The target was a DUF736 family protein from Sphingomonas.

Target sequence: MTTIGTFTQTDEDEFVGELQCFTFHRENLRIVSATDRTSDKSPTHLMMYGDSEVAQGWLNHTQDDRPYIGFRIDDPGFVAPIYPGLYARGDGHSFDLNWTRPKKRRED

Starting antibody Fv, numbered sequentially along each chain: VH: QVQLQQSGAELVRPGASVTLSCKASGYDFTDVAIHWVKQTPVHGLEWIGTIDPEDDYIAYNQKFKGKAILTAGKSSSTAYMELRSLTSEDSAVYYCTGMLRHSAYWGQGTLVTVSA VL: DVVMTQTPLSLPVSLGDQASISCRSSQSGRVPKWLVLYHWYLQKPGQSPNLLIYKTSNRASGVPDRFSGSGSGTDFTLKISRVEAEDLGVYFCSQDTGLLATFGGGTKLEIK

This is the structural model for those sequences.
């Protein structure tokens, strides 16, 4: 598990932060509530860079029932989409965006 | 079977320290954050702190900062709580607890008695 | 500094009675609402607490359907439709954000 971003709550359900990895850094990202959901499968949150939607997020729970937002982030420069999770830290105002390399299948 | 097995009762003197243990079995230790809870007749259940063994993140109740120190041994699947500078107000039953798949698991409790 | 205010502190009942326990959170609303989860526990004499209701209204596995939880915002209620002897003990509500937890003061359900 690798922390690839950090976010701070700025309103009840809004966050500002950045992605920070060894090979890239993107500041001034916002996470906001999705306002026009049409089904339970619609994203609950969006990640914005300026006016551009750069990721979609879904509220979920860990096996130990901790709430988090699971994001799908894709970019033409990525080999594949990444699926990091946004998890609360401290008293619920700081959040880490954590990513795990997918487990590869065994080959024979 | 998921189990949290706590260490046995402790009788300690004021000013001393004690370390309580909570051994997990029946699940992957890194999947579940462990909460520590104090129970007294006067205050009921009080949350002390939480340790997430996946990334060793620790959150404390401000009331217990400096009193309690949480650690975890991944290889032993055991969570630990050290209570420092004991006073009679630290006499209590202490629980470890965690949630897994919509079930709560609690240790059996460890009685700590601080006597002069 | 979240406080869970639980009422009543003692609830004497006859077997077969309906029982109702209330809990109120002082949560400031400064954390996302989806981060805050509310649970109910029963602690029978000589035992550790056991989960009854998770996420406001969901019965834990093995919990009889005479237990129901409800609530919205910061006000939550546990109801027992017909109290049985096995239901006696101390009930606790809790607020949980995954890393932070707060418990209500408890309600002792006991025979009149």
């Amino acid at each position: 598990m690798t922390t690839i971003g950090t976010f701070t709550q700025t309103d009840e359900d809004e966050f500002v932060g950045e992605l920070q990895c060894f090979t890239f850094h993107r500041e001034n990202l916002r996470i906001v509530s999705a306002t026009d959901r049409t089904s339970d499968k619609s994203p609950t949150h969006l990640m914005m860079y300026g006016d551009s939607e750069v990721a979609q997020g879904w509220l979920n729970h860990t096996q130990d029932d901790r709430p988090y937002i699971g994001f799908r982030i894709d970019d033409p420069g990525f080999v594949a989409p990444i699926y990091p999770g946004l998890y609360a830290r401290g008293d619920g105002h700081s959040f880490d965006l954590n990513w795990t390399r997918p487990k590869k299948r065994r080959e024979d | 079977q998921v189990q949290l097995q706590q260490s046995g009762a402790e009788l300690v003197r004021p000013g001393a320290s004690v370390t309580l243990s909570c051994k997990a079995s029946g699940y992957d230790f890194t999947d579940v954050a462990i909460h520590w809870v104090k129970q007294t007749p006067v205050h009921g259940l009080e949350w002390i702190g939480t340790i997430d063994p996946e990334d060793d993140y620790i959150a404390y109740n401000q009331k217990f900062k400096g009193k309690a120190i949480l650690t975890a041994g991944k290889s032993s699947s055991t969570a630990y709580m050290e209570l420092r500078s004991l006073t009679s107000e630290d006499s209590a039953v202490y629980y470890c607890t965690g949630m897994l798949r919509h079930s709560a698991y609690w240790g059996q409790g460890t009685l700590v008695t601080v006597s002069a | 500094d979240v406080v869970m205010t639980q009422t009543p502190l003692s609830l004497p009942v006859s077997l077969g009675d309906q029982a109702s326990i209330s809990c109120r959170s002082s949560q400031s609303g400064r954390v996302p609402k989806w981060l805050v989860l509310y649970h109910w526990y029963l602690q029978k004499p000589g035992q550790s607490p056991n989960l009854l209701i998770y996420k406001t209204s969901n019965r834990a596995s093995g919990v009889p359907d005479r237990f129901s939880g409800s609530g919205s915002g910061t006000d939550f209620t546990l109801k027992i439709s017909r109290v049985e002897a096995e239901d006696l003990g101390v009930y606790f509500c809790s607020q949980d954000t995954g890393l932070l937890a707060t418990f209500g003061g408890g309600t002792k359900l006991e025979i009149k």

Every structure and binding outcome here came from computational prediction, and none was measured.

The first design combined VH V32I, VH Y57E and VL L37E. In the starting antibody, VH Val32 rested against the target's Asp64, VH Tyr57 lay along target Arg89 and hydrogen-bonded to the backbone of Gly90, and VL Leu37 grazed target His61, Asp65 and Pro67. Together, the mutations were predicted to be very harmful. The antibody could no longer be placed reliably, and no single mutation could be blamed from this design alone.

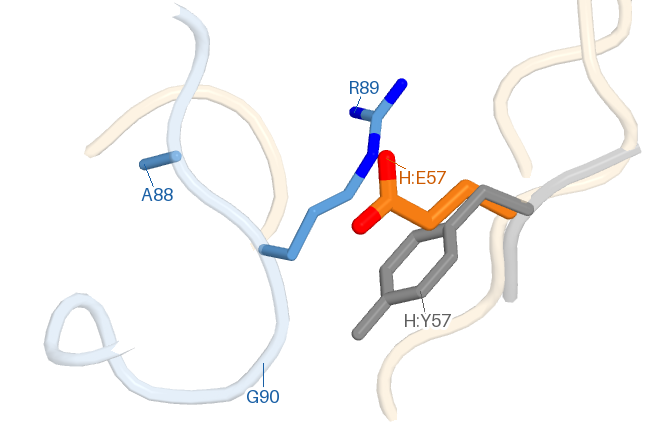
VH Y57E, overlaid on the starting pose near target Ala88, Arg89 and Gly90, with the old side chain gray, the new one orange and target residues blue. These views use one predicted model apiece and draw its polar contacts as dashes; only those that persist from model to model count as bonds in the text.

The second design paired VH Y57E with VH H102G and VL T97R. Besides the tyrosine's contacts with target Arg89 and Gly90, this involved VH His102, which hydrogen-bonded to target Asp65 through both backbone and side chain, and VL Thr97, which only brushed target Pro67. Predicted binding was stronger, and these three mutations were carried forward as the baseline.

VH Glu57 kept the hydrogen bond to target Gly90 and set a negative charge beside Arg89, although VH Asp55 lost its salt bridge to that arginine. VH Gly102 retained the backbone bond to target Asp65. The long VL Arg97 reached target Gly92 and His93, hydrogen-bonding to the glycine's backbone. Complementary charge and extra reach may both have helped, but their effects were not separated.

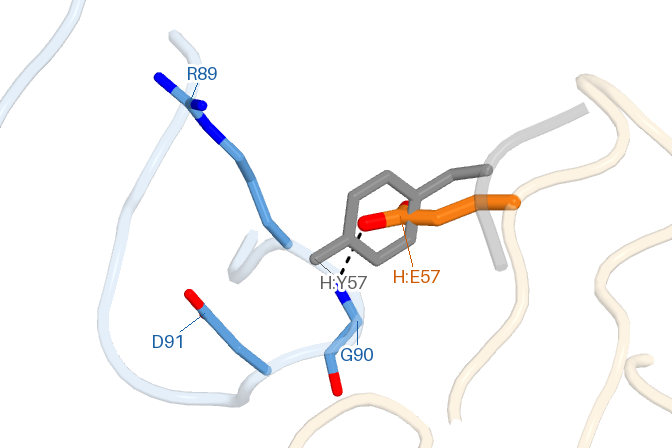
VH Y57E beside target Arg89, Gly90 and Asp91.

Next came VL L37E alone, replacing a leucine that now sat against the target's Pro67. The modelled interaction got much weaker. The glutamate found no lasting partner, and VH Val32 and Ala33 lost their contacts with target Asp64. A carboxylate was probably a poor match for a nonpolar proline ring with acidic Asp65 nearby.

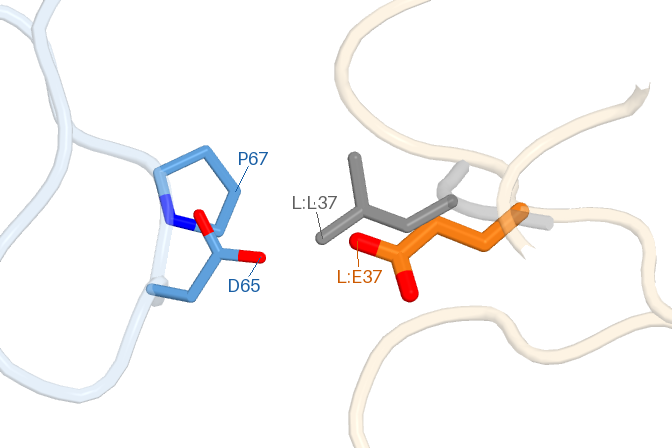
VL L37E with target Asp65 and Pro67.

VH V32I, also tested alone, added one carbon to the valine that leaned on target Asp64. It was predicted to be harmful. Isoleucine touched the same aspartate, so the contacts did not explain the loss, though the extra bulk may have fitted less comfortably.

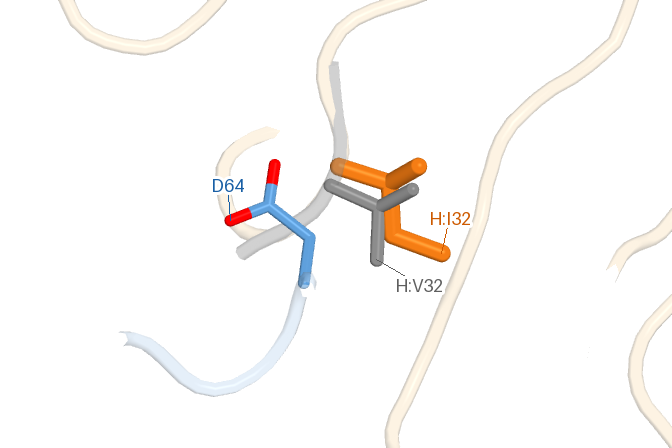
VH V32I next to target Asp64.

The fifth design made the mutations VH D31H, VL P32L and VL L99E. VH Asp31 had touched target Gln63, and VL Pro32 had rested on target Glu12 and Asp13. VL Leu99 had lain against target Arg66 and Gly90, sharing a backbone hydrogen bond with the latter. Predicted binding was far weaker, and no dependable pose emerged. Losing the proline's rigidity or the leucine's nonpolar surface could have mattered, but neither was tested separately.

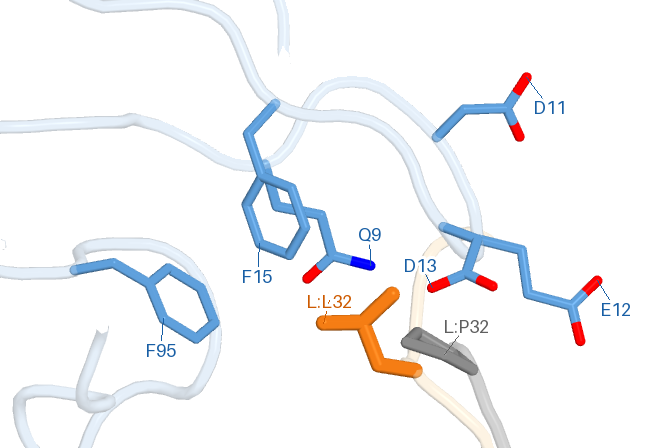
VL P32L among target Gln9, Glu12, Asp13, Phe15 and Phe95.

VL L35A shortened a leucine that nestled against the target's Phe95. This was predicted to be severely damaging. Alanine managed only a glancing contact with target Pro67, and VL Arg97 lost its hydrogen bond to target Gly92. A methyl group was likely too short to cover the aromatic ring as leucine had.

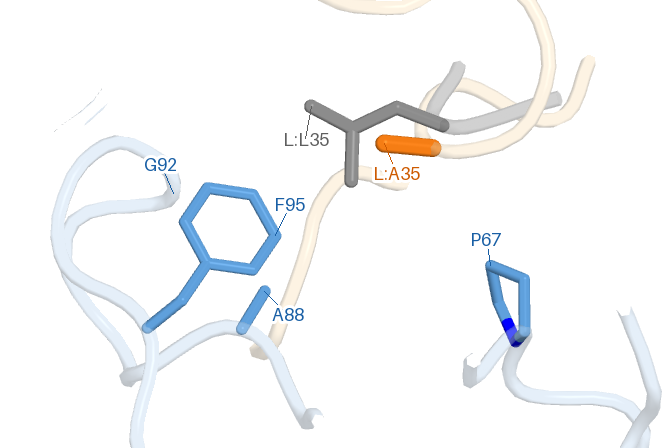
VL L35A with target Pro67, Ala88, Gly92 and Phe95.

VL G98K put a long, charged side chain on a glycine that skimmed target Arg66, Ala88, Arg89, Gly90 and Gly92. The modelled interaction became far weaker, with no trustworthy placement of the antibody. There was probably little room for a side chain so close to the target's loop, and the nearby arginines may also have repelled the lysine.

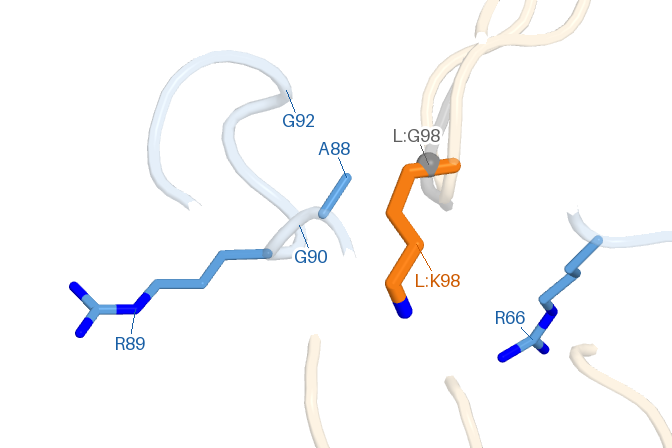
VL G98K near target Arg66, Ala88, Arg89, Gly90 and Gly92.

The eighth design introduced VL V31P, where valine made only light contact with the target's Gln9 and Glu12. The mutation was predicted to be advantageous and joined the baseline. Proline touched those residues just as lightly, but its neighbor VL Pro32 gained contact with target Gln9 and Phe15 while leaving Asp13. Because proline restricts the backbone, the benefit may have come from holding the first VL binding loop in a suitable shape.

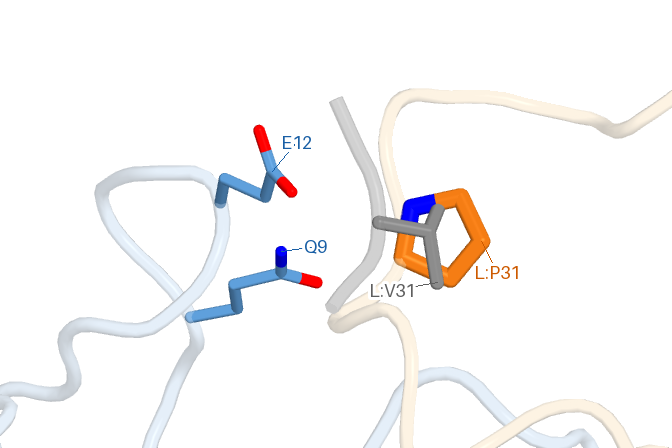
VL V31P beside target Gln9 and Glu12.

VL L37E was then tried on this baseline, in which the leucine still met target Pro67. Predicted binding was much weaker. The glutamate just brushed target Asp65, a like charge, and VH Val32, Ala33 and Met99 all let go of target Asp64. As before, a poor match in VL seemed to unsettle the VH side of the interface.

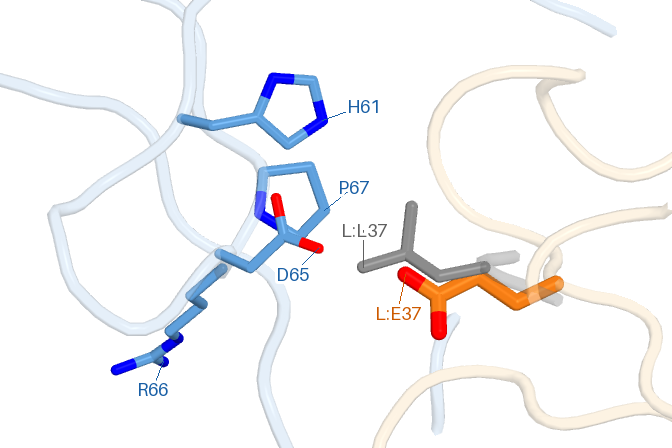
VL L37E with target His61, Asp65, Arg66 and Pro67.

The tenth design combined P32Q, W34H and K55Y, all in VL. VL Pro32 had contacted target Gln9, Glu12 and Phe15. VL Trp34 had hydrogen-bonded to target Asp13 while lying against Phe15, Leu59, Pro67 and Ile69. VL Lys55 had touched target His61 and formed a salt bridge with Asp65.

The set was predicted to be highly damaging and left the pose unresolved. Histidine probably could not cover the hydrophobic patch as tryptophan had, but a rigid proline and a charge pair disappeared too, so the cause remained uncertain.

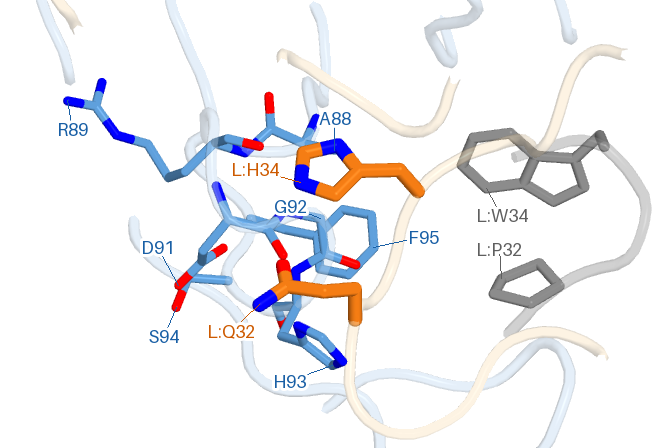
VL W34H and P32Q, overlaid on the baseline pose, with target Ala88, Arg89 and Asp91 through Phe95.

VL L37H offered the target's Pro67 a polar ring in place of the leucine that lay against it. The modelled interaction weakened sharply. Histidine made only faint contact with target Asp65 and Pro67, and VL Pro32 slipped off target Gln9 and Phe15. Since both histidine and glutamate fared poorly, the site appeared to need leucine's shape and nonpolar character, beyond simply avoiding negative charge.

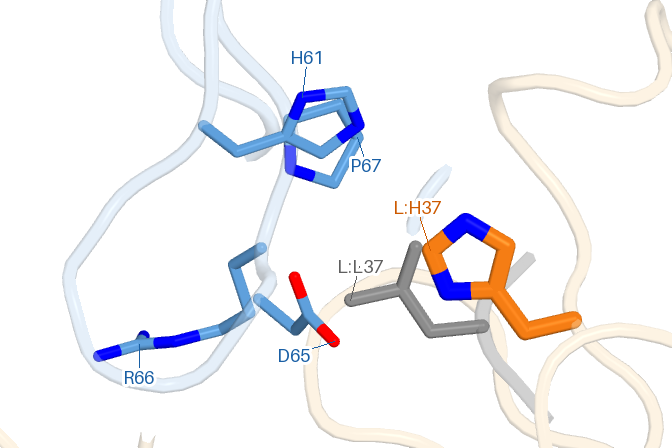
VL L37H with target His61, Asp65, Arg66 and Pro67.

VL G98P replaced the glycine that lightly touched target Arg66, Arg89, Gly90 and Gly92. It was predicted to be very harmful. Proline gained a contact with target Ala88, but VL Trp34 lost target Phe15 and VH Met99 lost target Asp64. Taken with the lysine result, this suggested a need for glycine's small size or backbone freedom.

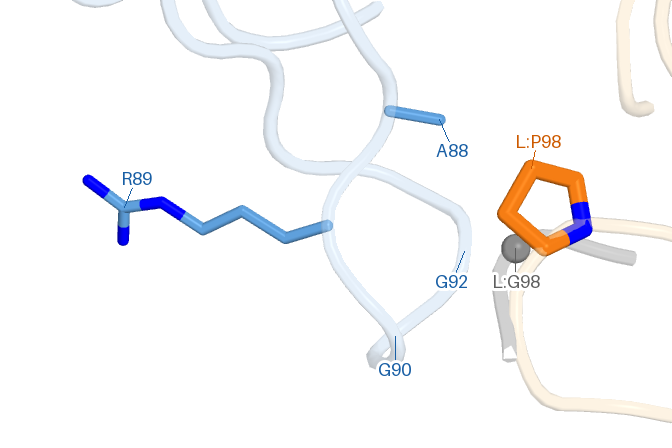
VL G98P near target Ala88, Arg89, Gly90 and Gly92.

VH G102F added an aromatic ring to a residue whose backbone hydrogen-bonded to the target's Asp65. The mutation was predicted to be tolerated, with little net change, and was not kept. Phenylalanine preserved the bond and leaned on the aspartate, while VL Lys55 lost its salt bridge there. Histidine, glycine and phenylalanine all made the same backbone bond, suggesting that the side chain mattered less.

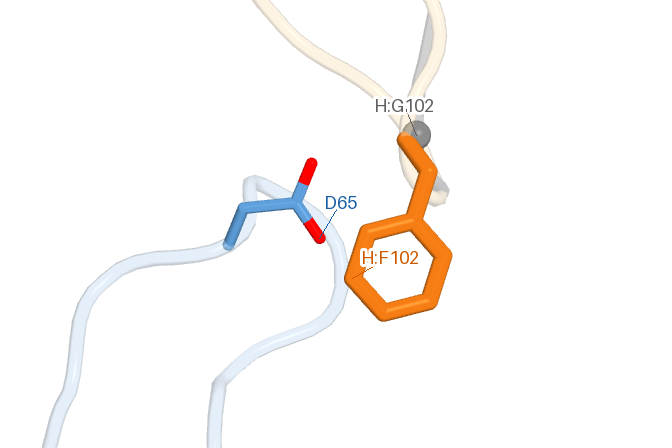
VH G102F next to target Asp65.

The fourteenth design brought together VH D31I, VH V32I and VL L37E. VH Asp31 had grazed target Gln63 and Asp64, VH Val32 had rested on Asp64, and VL Leu37 had met target Pro67. Predicted binding was far weaker. VH Ile31 only brushed target Asp64, VH Ile32 had no persistent contact, and VL Glu37 lay loosely by target Asp65. The latter two mutations had each been unfavorable alone and could account for the loss, leaving the effect of VH D31I unknown.

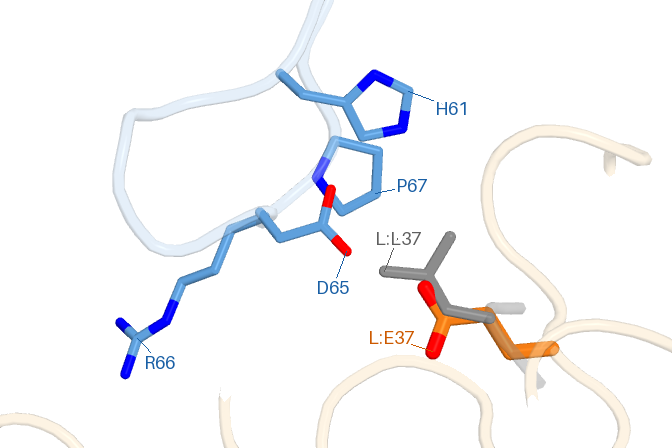
VL L37E with target His61, Asp65, Arg66 and Pro67.

VL Y54F removed the hydroxyl from a framework tyrosine that had no consistent contact with the target. It was predicted to be harmless but brought no clear gain, so the baseline stayed. Phenylalanine did not engage the target either, which probably explained the indifference.

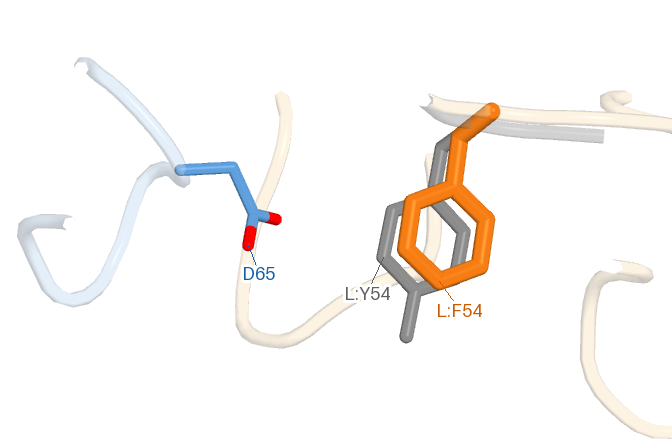
VL Y54F with target Asp65.

VH V32K swapped the valine touching target Asp64 for an oppositely charged partner to that aspartate. The modelled interaction got weaker. Lysine touched the aspartate without forming a salt bridge, and VH Arg101 lost its side-chain hydrogen bond to target Gln63. As with isoleucine, a larger residue seemed to suit this spot less well than valine.

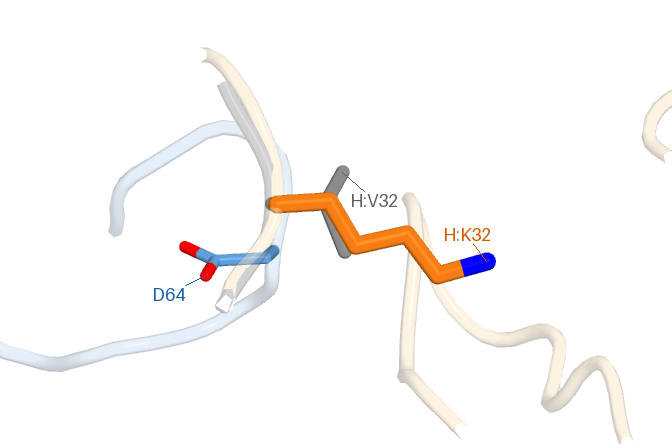
VH V32K next to target Asp64.

The best design overall was the eighth, carrying VH Y57E and H102G with VL V31P and T97R. Its predicted binding was far stronger than the starting antibody's, and its interface was modelled with confidence.

Its sequence: VH: QVQLQQSGAELVRPGASVTLSCKASGYDFTDVAIHWVKQTPVHGLEWIGTIDPEDDEIAYNQKFKGKAILTAGKSSSTAYMELRSLTSEDSAVYYCTGMLRGSAYWGQGTLVTVSA VL: DVVMTQTPLSLPVSLGDQASISCRSSQSGRPPKWLVLYHWYLQKPGQSPNLLIYKTSNRASGVPDRFSGSGSGTDFTLKISRVEAEDLGVYFCSQDRGLLATFGGGTKLEIK

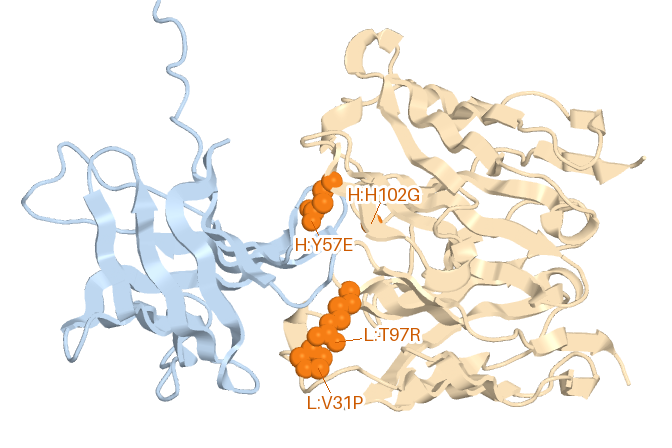
The whole final complex, with the target pale blue, the antibody pale orange and the side chains that differ from the start as orange spheres.

The predictions favored a binder that covered the target's hydrophobic residues with well-fitted nonpolar side chains: VL Leu35 on Phe95, VL Leu37 on Pro67, and VL Trp34 across Phe15, Leu59, Pro67 and Ile69. Prolines at VL 31 and 32 suited the surface around target Gln9 and Glu12, although VL Pro32 and Trp34 were only ever changed alongside other residues.

At the target's Gln63 to Asp65 turn, the favored arrangement was a compact valine at VH 32 and backbone hydrogen bonds from VH Ala33, Arg101 and Gly102. Along the target's Arg89 to His93 loop, it was glycine at VL 98, with VH Glu57 and VL Arg97 supplying hydrogen bonds. Salt bridges completed the best model, joining VH Glu57 to target Arg89, VH Asp52 to Arg66, VL Lys55 to Asp65, and VL Arg30 to Asp11 and Glu12.

The predictions argued against polar or charged residues at VL 37, a shortened side chain at VL 35, added bulk at VH 32, and replacing the glycine at VL 98.